# Side-chain replacements in a nanobody against Cas2

The target is the CRISPR-associated endoribonuclease Cas2 from Chloroflexota.

Target sequence: MFVVISYDIADDRRRLKVAQTLLDFGGERVQRSVFECYITERNYERLQRGLRRHLDIEEDSVRFYVLCEHCRAQVNLWGVARPIERPGLRII

Starting nanobody, numbered sequentially along the chain: QVQLQESGGGLVQPGGSLRLSCAASGFTLSNGTMNWVRQAPGEGREWVSSIIVLADLTLYADSVKGRFTIARDNVKNTLYLLMDSLKSDDTAVYYCARGLLVITANLEYFDSWGQGTQVTVSS

The two are predicted to dock like this:
């Protein structure tokens, strides 16, 4: 599955831990607080569990956009960003 | 049509217990968060408890930890709040709310709300 993760976390330490967790699950940072990730359904559950450990739920928010393959193909990239590749696929 | 309907409110003595229910229709409890929020007379709305649906993780405001339990029944598509050791400060209208695709206790991100059920804790 393809997921876009956007977060709003004011505390520097929690923000760093959230970013590191996203990297550990194979996410790619595409903006300062936005990651894109190809992930299995099981690892998506594990990702949410991992992220929860670093959040202050009353101050922080994390939003998850699960995109279908058709919807993902419509993502526009401007500037220096690169499209993230599905494992075993090439994007031209 | 997404609908949330709370029930189970009432009058209870301090130290008593109450179970609230939230019947969900028009969607399946499968992702995002399901939440309980309360509003005391003359006050703003206060987050009480959440369940992160996919991870089955429960979260509580400090004011209710150890006294309240959030639970769900996927067969009945129903969210519960079990309230024990009730105090006068728990008197409020209790709302059920959905946070589609979001993990937060910030009420502005809840996309669907029930009508509320009154809980009154009075000696």
């Amino acid at each position: 599955m393809f997921v876009v993760i956007s977060y709003d976390i004011a505390d520097d330490r929690r923000r760093l831990k959230v970013a590191q967790t996203l990297l550990d699950f194979g996410g790619e940072r595409v903006q300062r607080s936005v990651f894109e990730c190809y992930i299995t359904e099981r690892n998506y559950e594990r990702l949410q569990r991992g992220l929860r450990r670093h959040l202050d739920i009353e101050e922080d928010s994390v939003r998850f956009y699960v995109l279908c393959e058709h919807c993902r193909a419509q993502v526009n990239l401007w500037g220096v960003a690169r499209p993230i590749e599905r494992p075993g696929l090439r994007i031209i | 049509q997404v609908q949330l309907q709370e029930s189970g409110g009432g009058l209870v003595q301090p130290g008593g217990s109450l179970r609230l229910s939230c019947a969900a229709s028009g969607f399946t409890l499968s992702n995002g968060t399901m939440n309980w929020v309360r509003q005391a007379p003359g006050e703003g709305r206060e987050w009480v408890s959440s369940i992160i649906v996919l991870a089955d993780l429960t979260l509580y405001a400090d004011s209710v930890k150890g006294r309240f339990t959030i639970a769900r029944d996927n067969v009945k598509n129903t969210l519960y709040l079990l309230m024990d050791s009730l105090k006068s400060d728990d008197t409020a209208v209790y709302y059920c709310a959905r946070g589609l695709l979001v993990i937060t206790a910030n009420l502005e991100y809840f996309d669907s709300w029930g009508q509320g059920t009154q809980v009154t804790v009075s000696s």

All structures and outcomes here are computed predictions that no experiment has verified.

## Round 1: A105V

True or false: the A105V variant would outperform the starting design in binding the target?

Result: False, it is predicted to underperform badly. In CDR3, A105 rests against target I57 and E58 and shares a backbone hydrogen bond with I57. With valine, no reliable complex emerges, perhaps because the branched side chain keeps the backbones apart. The starting sequence remains the working design.

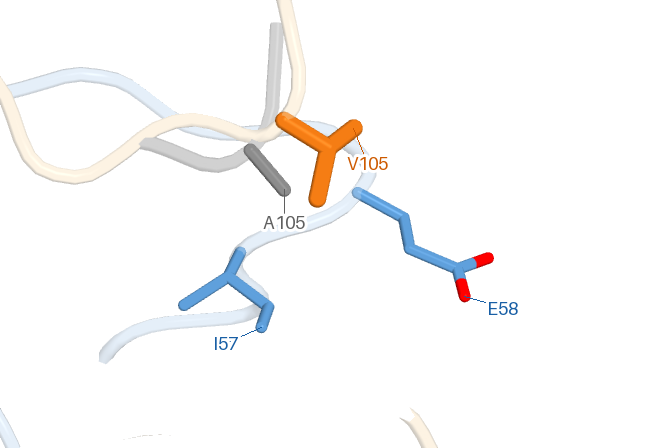
A105V beside target I57 and E58, with the old side chain gray, the new one orange and the target's residues blue. The close-ups each come from a single predicted structure, whose polar contacts are dashed; the text counts only contacts that most of the models share.

## Round 2: T104E

Would T104E disrupt binding to the target?

Result: Yes, modelled binding is severely disrupted. T104 in CDR3 lies against target S61 and hydrogen-bonds to the backbone of target D60. The glutamate variant cannot be placed with confidence. Its longer side chain probably cannot reproduce that bond, and it brings negative charge to an already acidic loop.

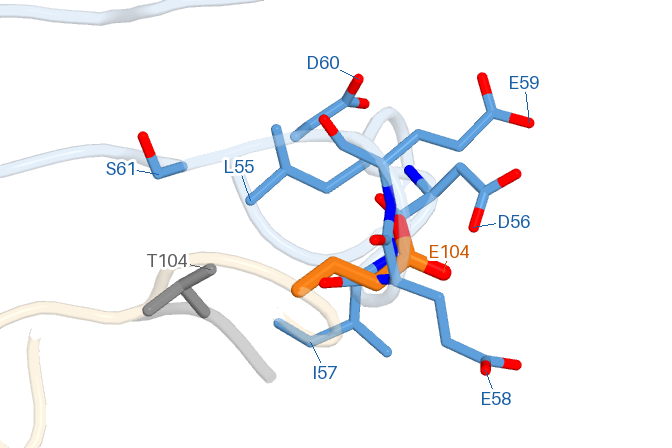
T104E laid onto the earlier design's pose, with target residues L55 through S61.

## Round 3: L57Y

Were the binder to carry L57Y, how would it fare against the target?

Result: Likely far worse than the working design. The binder's L57, in CDR2, leans on R49 and R52 of a target helix, whereas tyrosine leaves the binding arrangement uncertain. Aromatic rings often stack well with arginine, but this position may lack room for one.

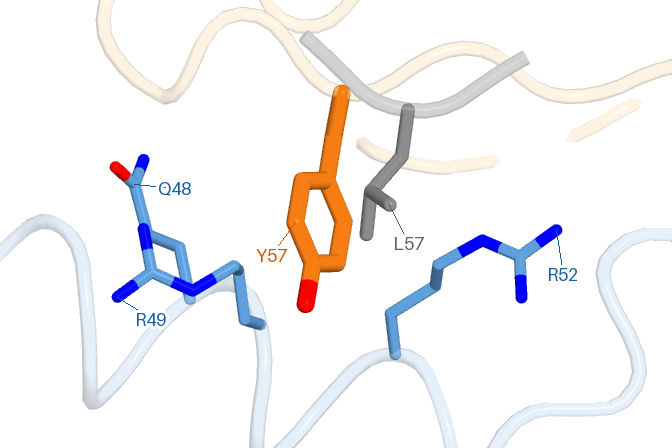
L57Y with target Q48, R49 and R52.

## Round 4: L59F

Is L59F likely to be harmful to binding?

Result: No, it is likely neutral. At this CDR2 position, phenylalanine touches target R52 and I57, as leucine does. Nearby, binder T58 gains a backbone hydrogen bond to target R52, while binder I52 loses contact with that arginine and binder L54 and I103 lose contact with target Q48. The gain and losses may offset each other, and the working design keeps leucine.

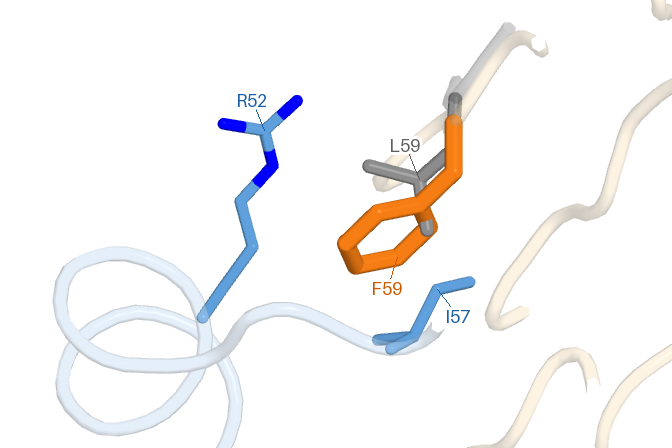
L59F with target R52 and I57.

## Round 5: L101N

Does L101N affect how the binder binds the target?

Result: It seems to, and predicted binding improves. Both leucine and asparagine at this CDR3 position make a backbone-to-backbone hydrogen bond with target F64. The difference appears in CDR1, where binder N31 gains hydrogen bonds to target Y44 and Q48. Asparagine may therefore help indirectly, by letting the neighbouring loop settle against the target. L101N joins the working design.

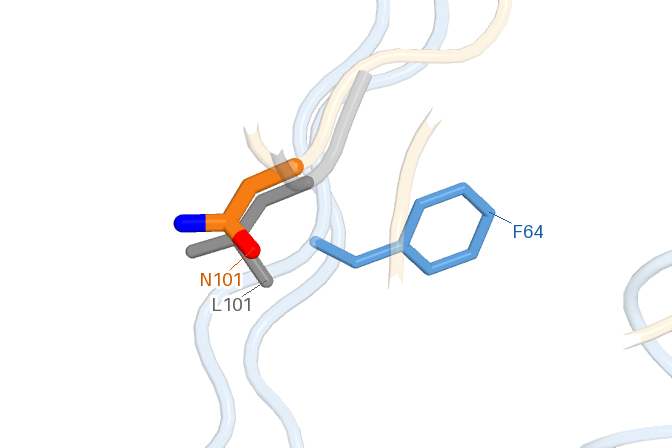
L101N with target F64.

## Round 6: V102A

What is the expected binding outcome of V102A?

Result: Binding is likely much impaired relative to the working design. V102 in CDR3 sits against target R63, between two binder residues whose backbones pair with a target strand. Alanine yields no dependable bound structure. Trimming the side chain plausibly costs both the packing and valine's preference for an extended backbone.

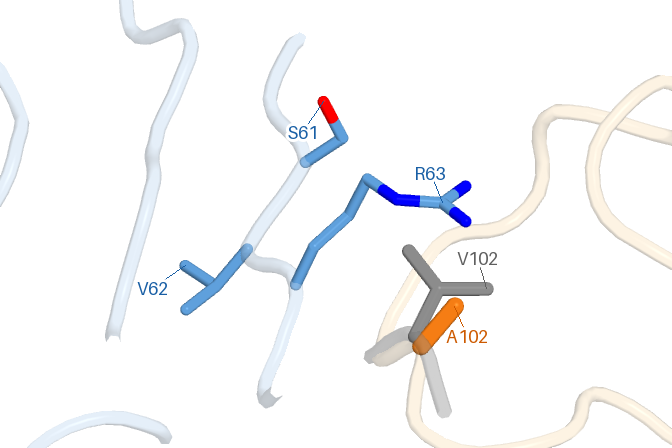
V102A with target S61, V62 and R63.

## Round 7: N101W

True or false: the N101W variant would outperform the working design in binding the target?

Result: False, it is expected to fall far short. N101 pairs its backbone with target F64, but with tryptophan the nanobody has no well-defined position on Cas2. Even a backbone bond needs the attached side chain to fit, and the large indole ring may be too bulky here.

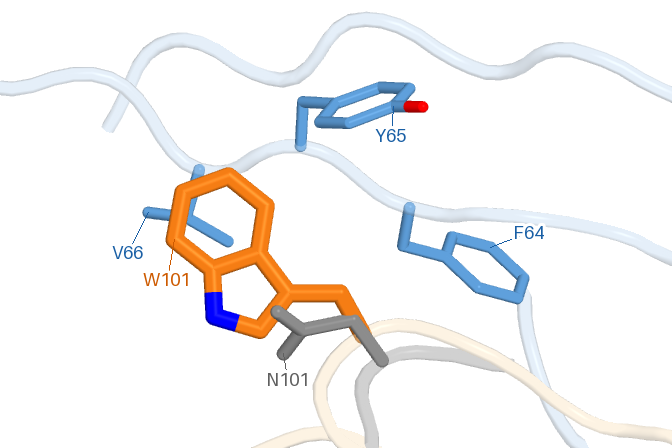
N101W with target F64, Y65 and V66.

## Round 8: A55V

Would A55V disrupt binding to the target?

Result: No, it enhances predicted binding. A55 in CDR2 touches target R49 and makes a backbone hydrogen bond to it. Valine keeps both interactions and also reaches target E45, while binder Y109 gains a hydrogen bond to target D8. The added methyl groups probably cover more of the hydrocarbon stems of the helix's charged residues. A55V is carried forward alongside L101N.

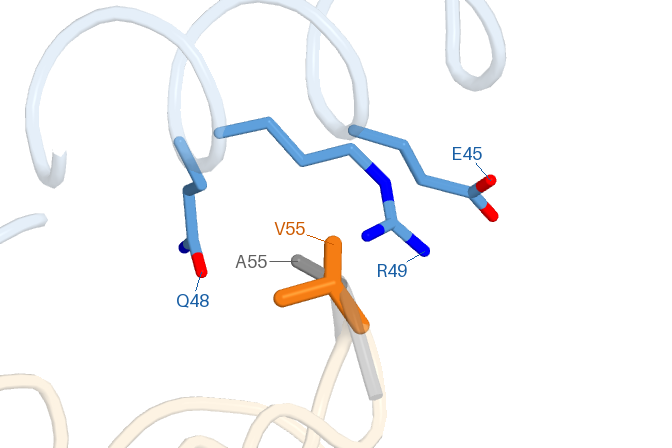
A55V with target E45, Q48 and R49.

## Round 9: L100S

Were the binder to carry L100S, how would it fare against the target?

Result: Likely much worse than the working design. L100 in CDR3 makes a backbone hydrogen bond to target R63, and the serine variant gives no trustworthy complex. Serine has the same backbone, so that contact does not explain the loss. Leucine may instead help hold the loop in shape.

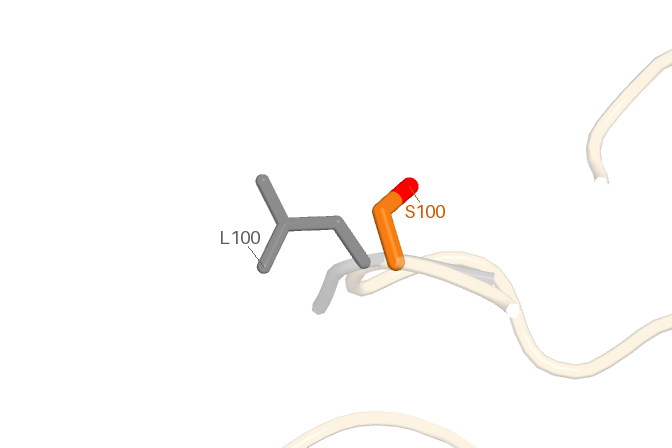
L100S, with no target residue close enough to be drawn.

## Round 10: V102F

Is V102F likely to be harmful to binding?

Result: Yes, it is likely very harmful. Valine fits against target R63, but phenylalanine leaves the whole interface in doubt. Since alanine also fares poorly, this CDR3 position seems to need something close to valine's size and shape, enough to meet the arginine without crowding the paired strands.

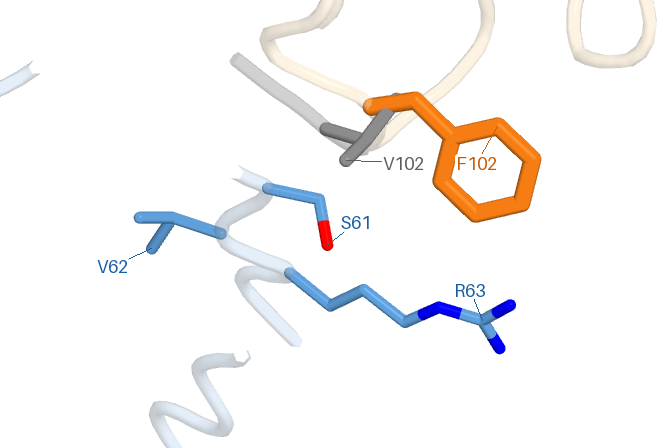
V102F with target S61, V62 and R63.

## Round 11: V55E

Does V55E affect how the binder binds the target?

Result: It seems to, and computed binding weakens sharply. V55 contacts target E45 and R49, whereas the glutamate variant finds no convincing fit. A salt bridge to R49 might look attractive, but E45 could repel the new charge, and valine's compact nonpolar surface is gone.

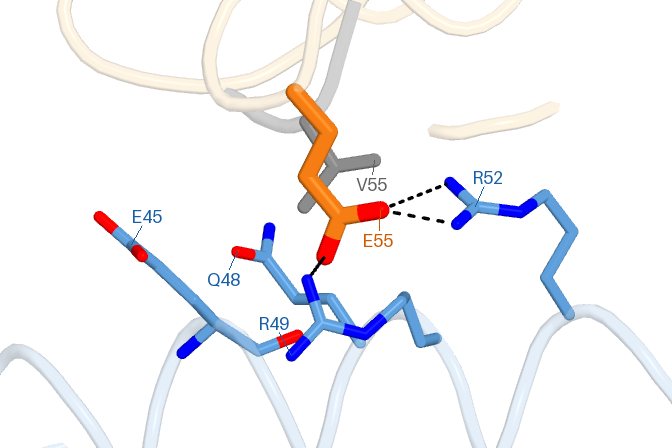
V55E with target E45, Q48, R49 and R52.

## Round 12: L54R

What binding outcome is expected from L54R?

Result: Binding is likely far poorer than in the working design. L54 in CDR2 nestles against Y44, E45 and Q48 on the target helix. Arginine could in principle pair with E45, yet no reliable bound arrangement appears. This patch seems to suit a nonpolar side chain better than a long, charged one.

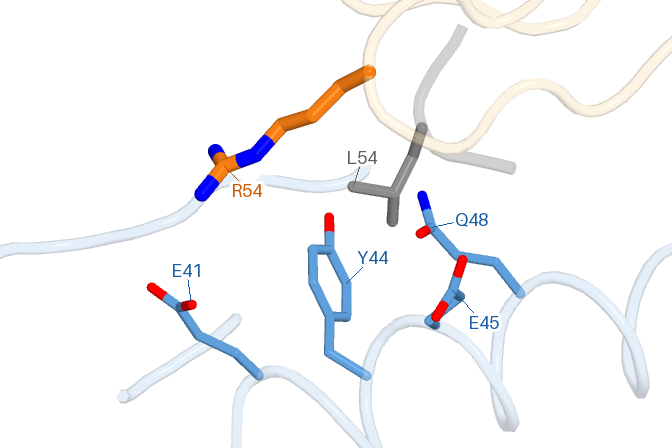
L54R with target E41, Y44, E45 and Q48.

## Round 13: V55D

True or false: the V55D variant would outperform the working design in binding the target?

Result: False, it is predicted to do far worse. Valine's contacts with target E45 and R49 give way to an uncertain complex. Aspartate is shorter than glutamate and fares poorly too, which suggests that the trouble lies more in negative charge and lost nonpolar contact than in length.

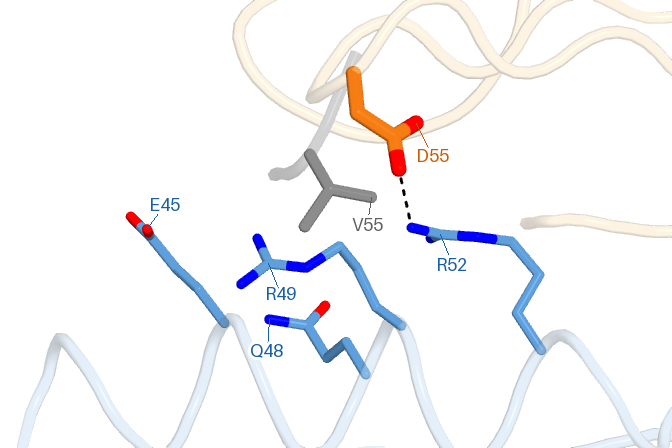
V55D with target E45, Q48, R49 and R52.

## Round 14: N101T

Would N101T disrupt binding to the target?

Result: Yes, modelled binding is weaker. Threonine keeps the backbone bond with target F64 and adds a hydrogen bond to target R63. Elsewhere, binder L57 gains contact with target R49, while binder I103 loses contact with target Q48. These changes do not clearly explain the decline, and they show that an extra hydrogen bond need not improve a design. Asparagine stays.

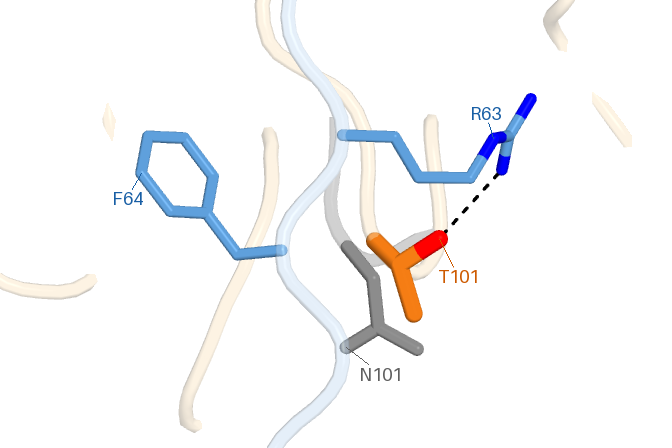
N101T with target R63 and F64.

## Round 15: I52V

Were the binder to carry I52V, how would it fare against the target?

Result: Likely far worse than the working design. The binder's I52, in CDR2, presses against the target's R52. Valine is only one carbon smaller, yet the nanobody can no longer be placed reliably. That carbon may be needed to reach the arginine or to support the CDR2 loop.

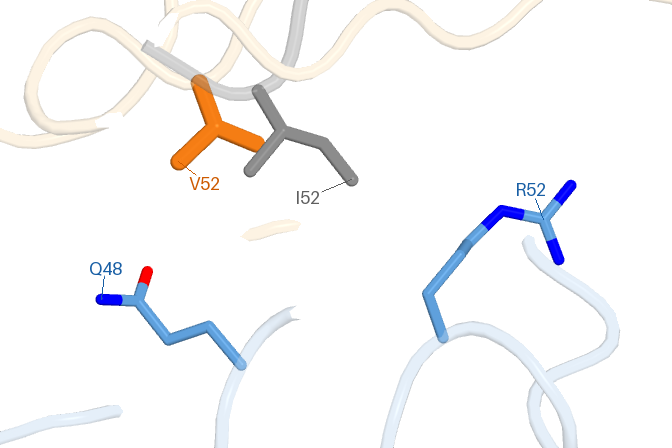
I52V with target Q48 and R52.

## Round 16: T104L

Is T104L likely to be harmful to binding?

Result: Yes, it is likely to do great harm. T104 hydrogen-bonds to the target backbone at D60 and touches target S61, while leucine gives no credible complex. Both a charged and a nonpolar replacement now fare badly here, suggesting that the target loop calls for threonine's small size, its hydroxyl group or both.

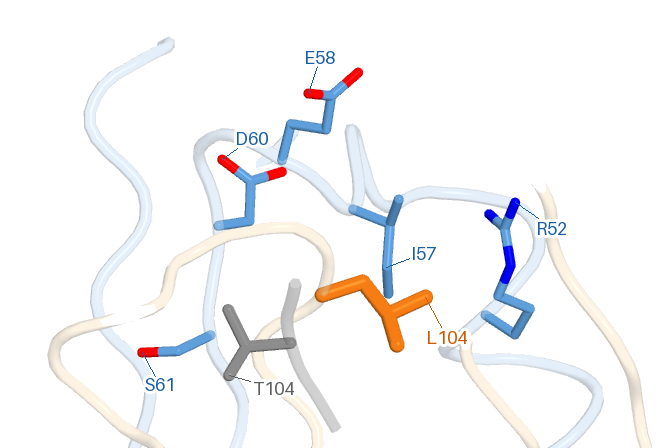
T104L laid onto the earlier design's pose, with target R52, I57, E58, D60 and S61.

## Round 17: Y109L

Does Y109L affect how the binder binds the target?

Result: It seems to, and predicted binding weakens greatly. Y109 in CDR3 hydrogen-bonds to target D8 and rests on target S61. Leucine has no hydroxyl for that bond and only grazes target S61 and R63. Binder L100 also loses its backbone bond to target R63, and binder I103 its contact with target Q48, so tyrosine may help brace the rest of CDR3.

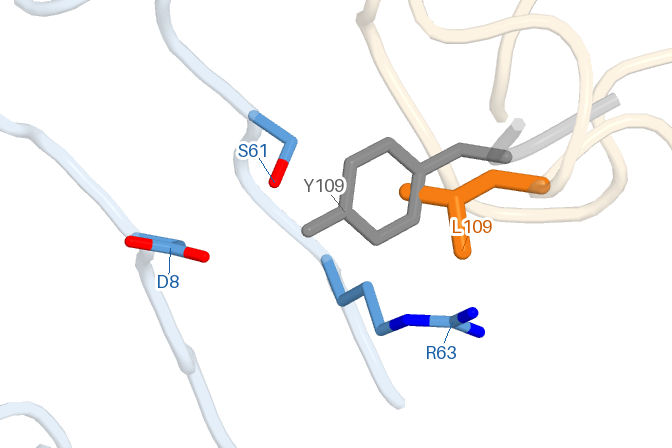
Y109L with target D8, S61 and R63.

## Round 18: I103H

What is the expected binding outcome of I103H?

Result: Binding is likely severely impaired relative to the working design. I103 in CDR3 tucks against target Q48 and F64 and pairs its backbone with target V62. With histidine, the binding geometry is unresolved. A flat, polar ring probably suits this partly hydrophobic space between helix and strand less well than isoleucine does.

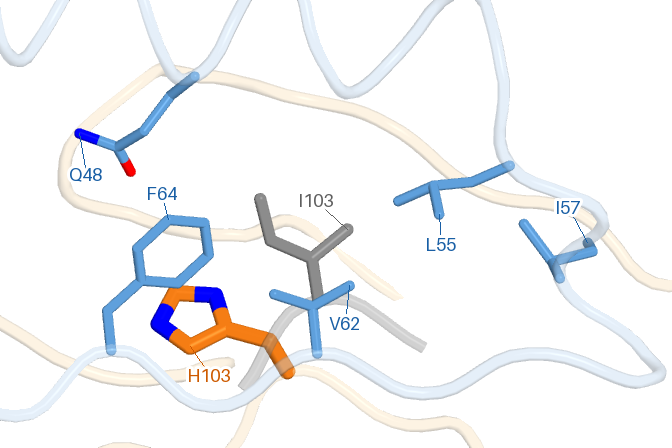
I103H with target Q48, L55, I57, V62 and F64.

## Round 19: N106K

True or false: the N106K variant would outperform the working design in binding the target?

Result: True, it is predicted to outperform it. N106 in CDR3 only brushes target I57, E58 and E59, whereas lysine lies against E59. Its longer reach and positive charge plausibly suit this acidic loop, although the modelled contact is packing rather than a salt bridge. N106K enters the working design.

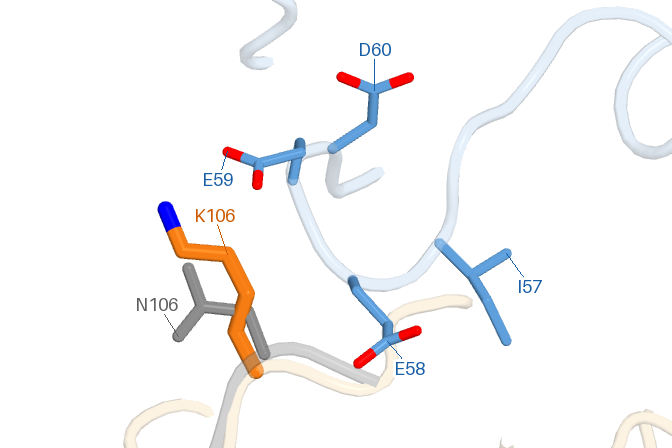
N106K with target I57, E58, E59 and D60.

## The design with A55V, L101N and N106K

The best design overall carries A55V, L101N and N106K. It is predicted to bind far better than the starting nanobody, and its interface is modelled with confidence.

Final sequence: QVQLQESGGGLVQPGGSLRLSCAASGFTLSNGTMNWVRQAPGEGREWVSSIIVLVDLTLYADSVKGRFTIARDNVKNTLYLLMDSLKSDDTAVYYCARGLNVITAKLEYFDSWGQGTQVTVSS

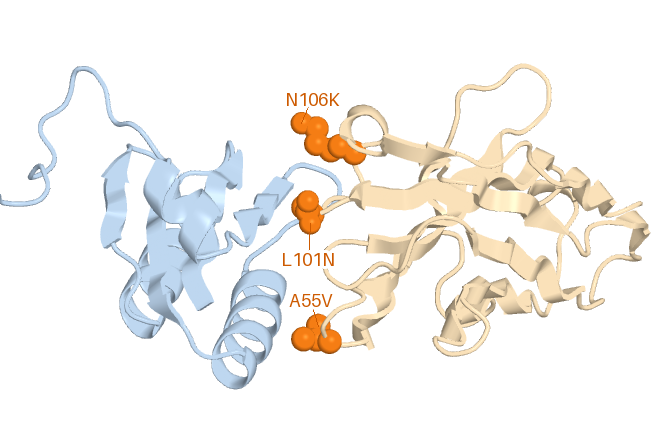
The whole final complex, with the target pale blue, the binder pale orange and the side chains that differ from the start as orange spheres.

## What this target wants from a binder

The predictions favor a CDR3 whose backbone pairs with the target, joining binder positions 101, 103 and 105 to target F64, V62 and I57. Among the side chains tried, they prefer asparagine at 101, branched nonpolar valine and isoleucine at 102 and 103, hydrogen-bonding threonine at 104 and small alanine at 105. Lysine at 106 suits the target's acidic loop, while binder L100 and Y109 appear to support CDR3.

Along the target helix from Y44 to R52, the predictions favor aliphatic side chains in CDR2, despite the helix's many charges. Binder I52, L54, V55, L57 and L59 supply that surface, with phenylalanine tolerated at 59. Binder N31 adds hydrogen bonds to target Y44, Q48 and the F64 backbone, and framework W47 rests on target I57 and E58, though neither binder position is varied here.

In the binder, the predictions argue against arginine at 54, acidic residues at 55, aromatic rings at 57 and 101 through 103, threonine at 101, and larger side chains at 104 or 105. They also disfavor smaller side chains at 52, 100, 102 and 109. The replacements they reward preserve the backbone hydrogen bonds and add contact around them.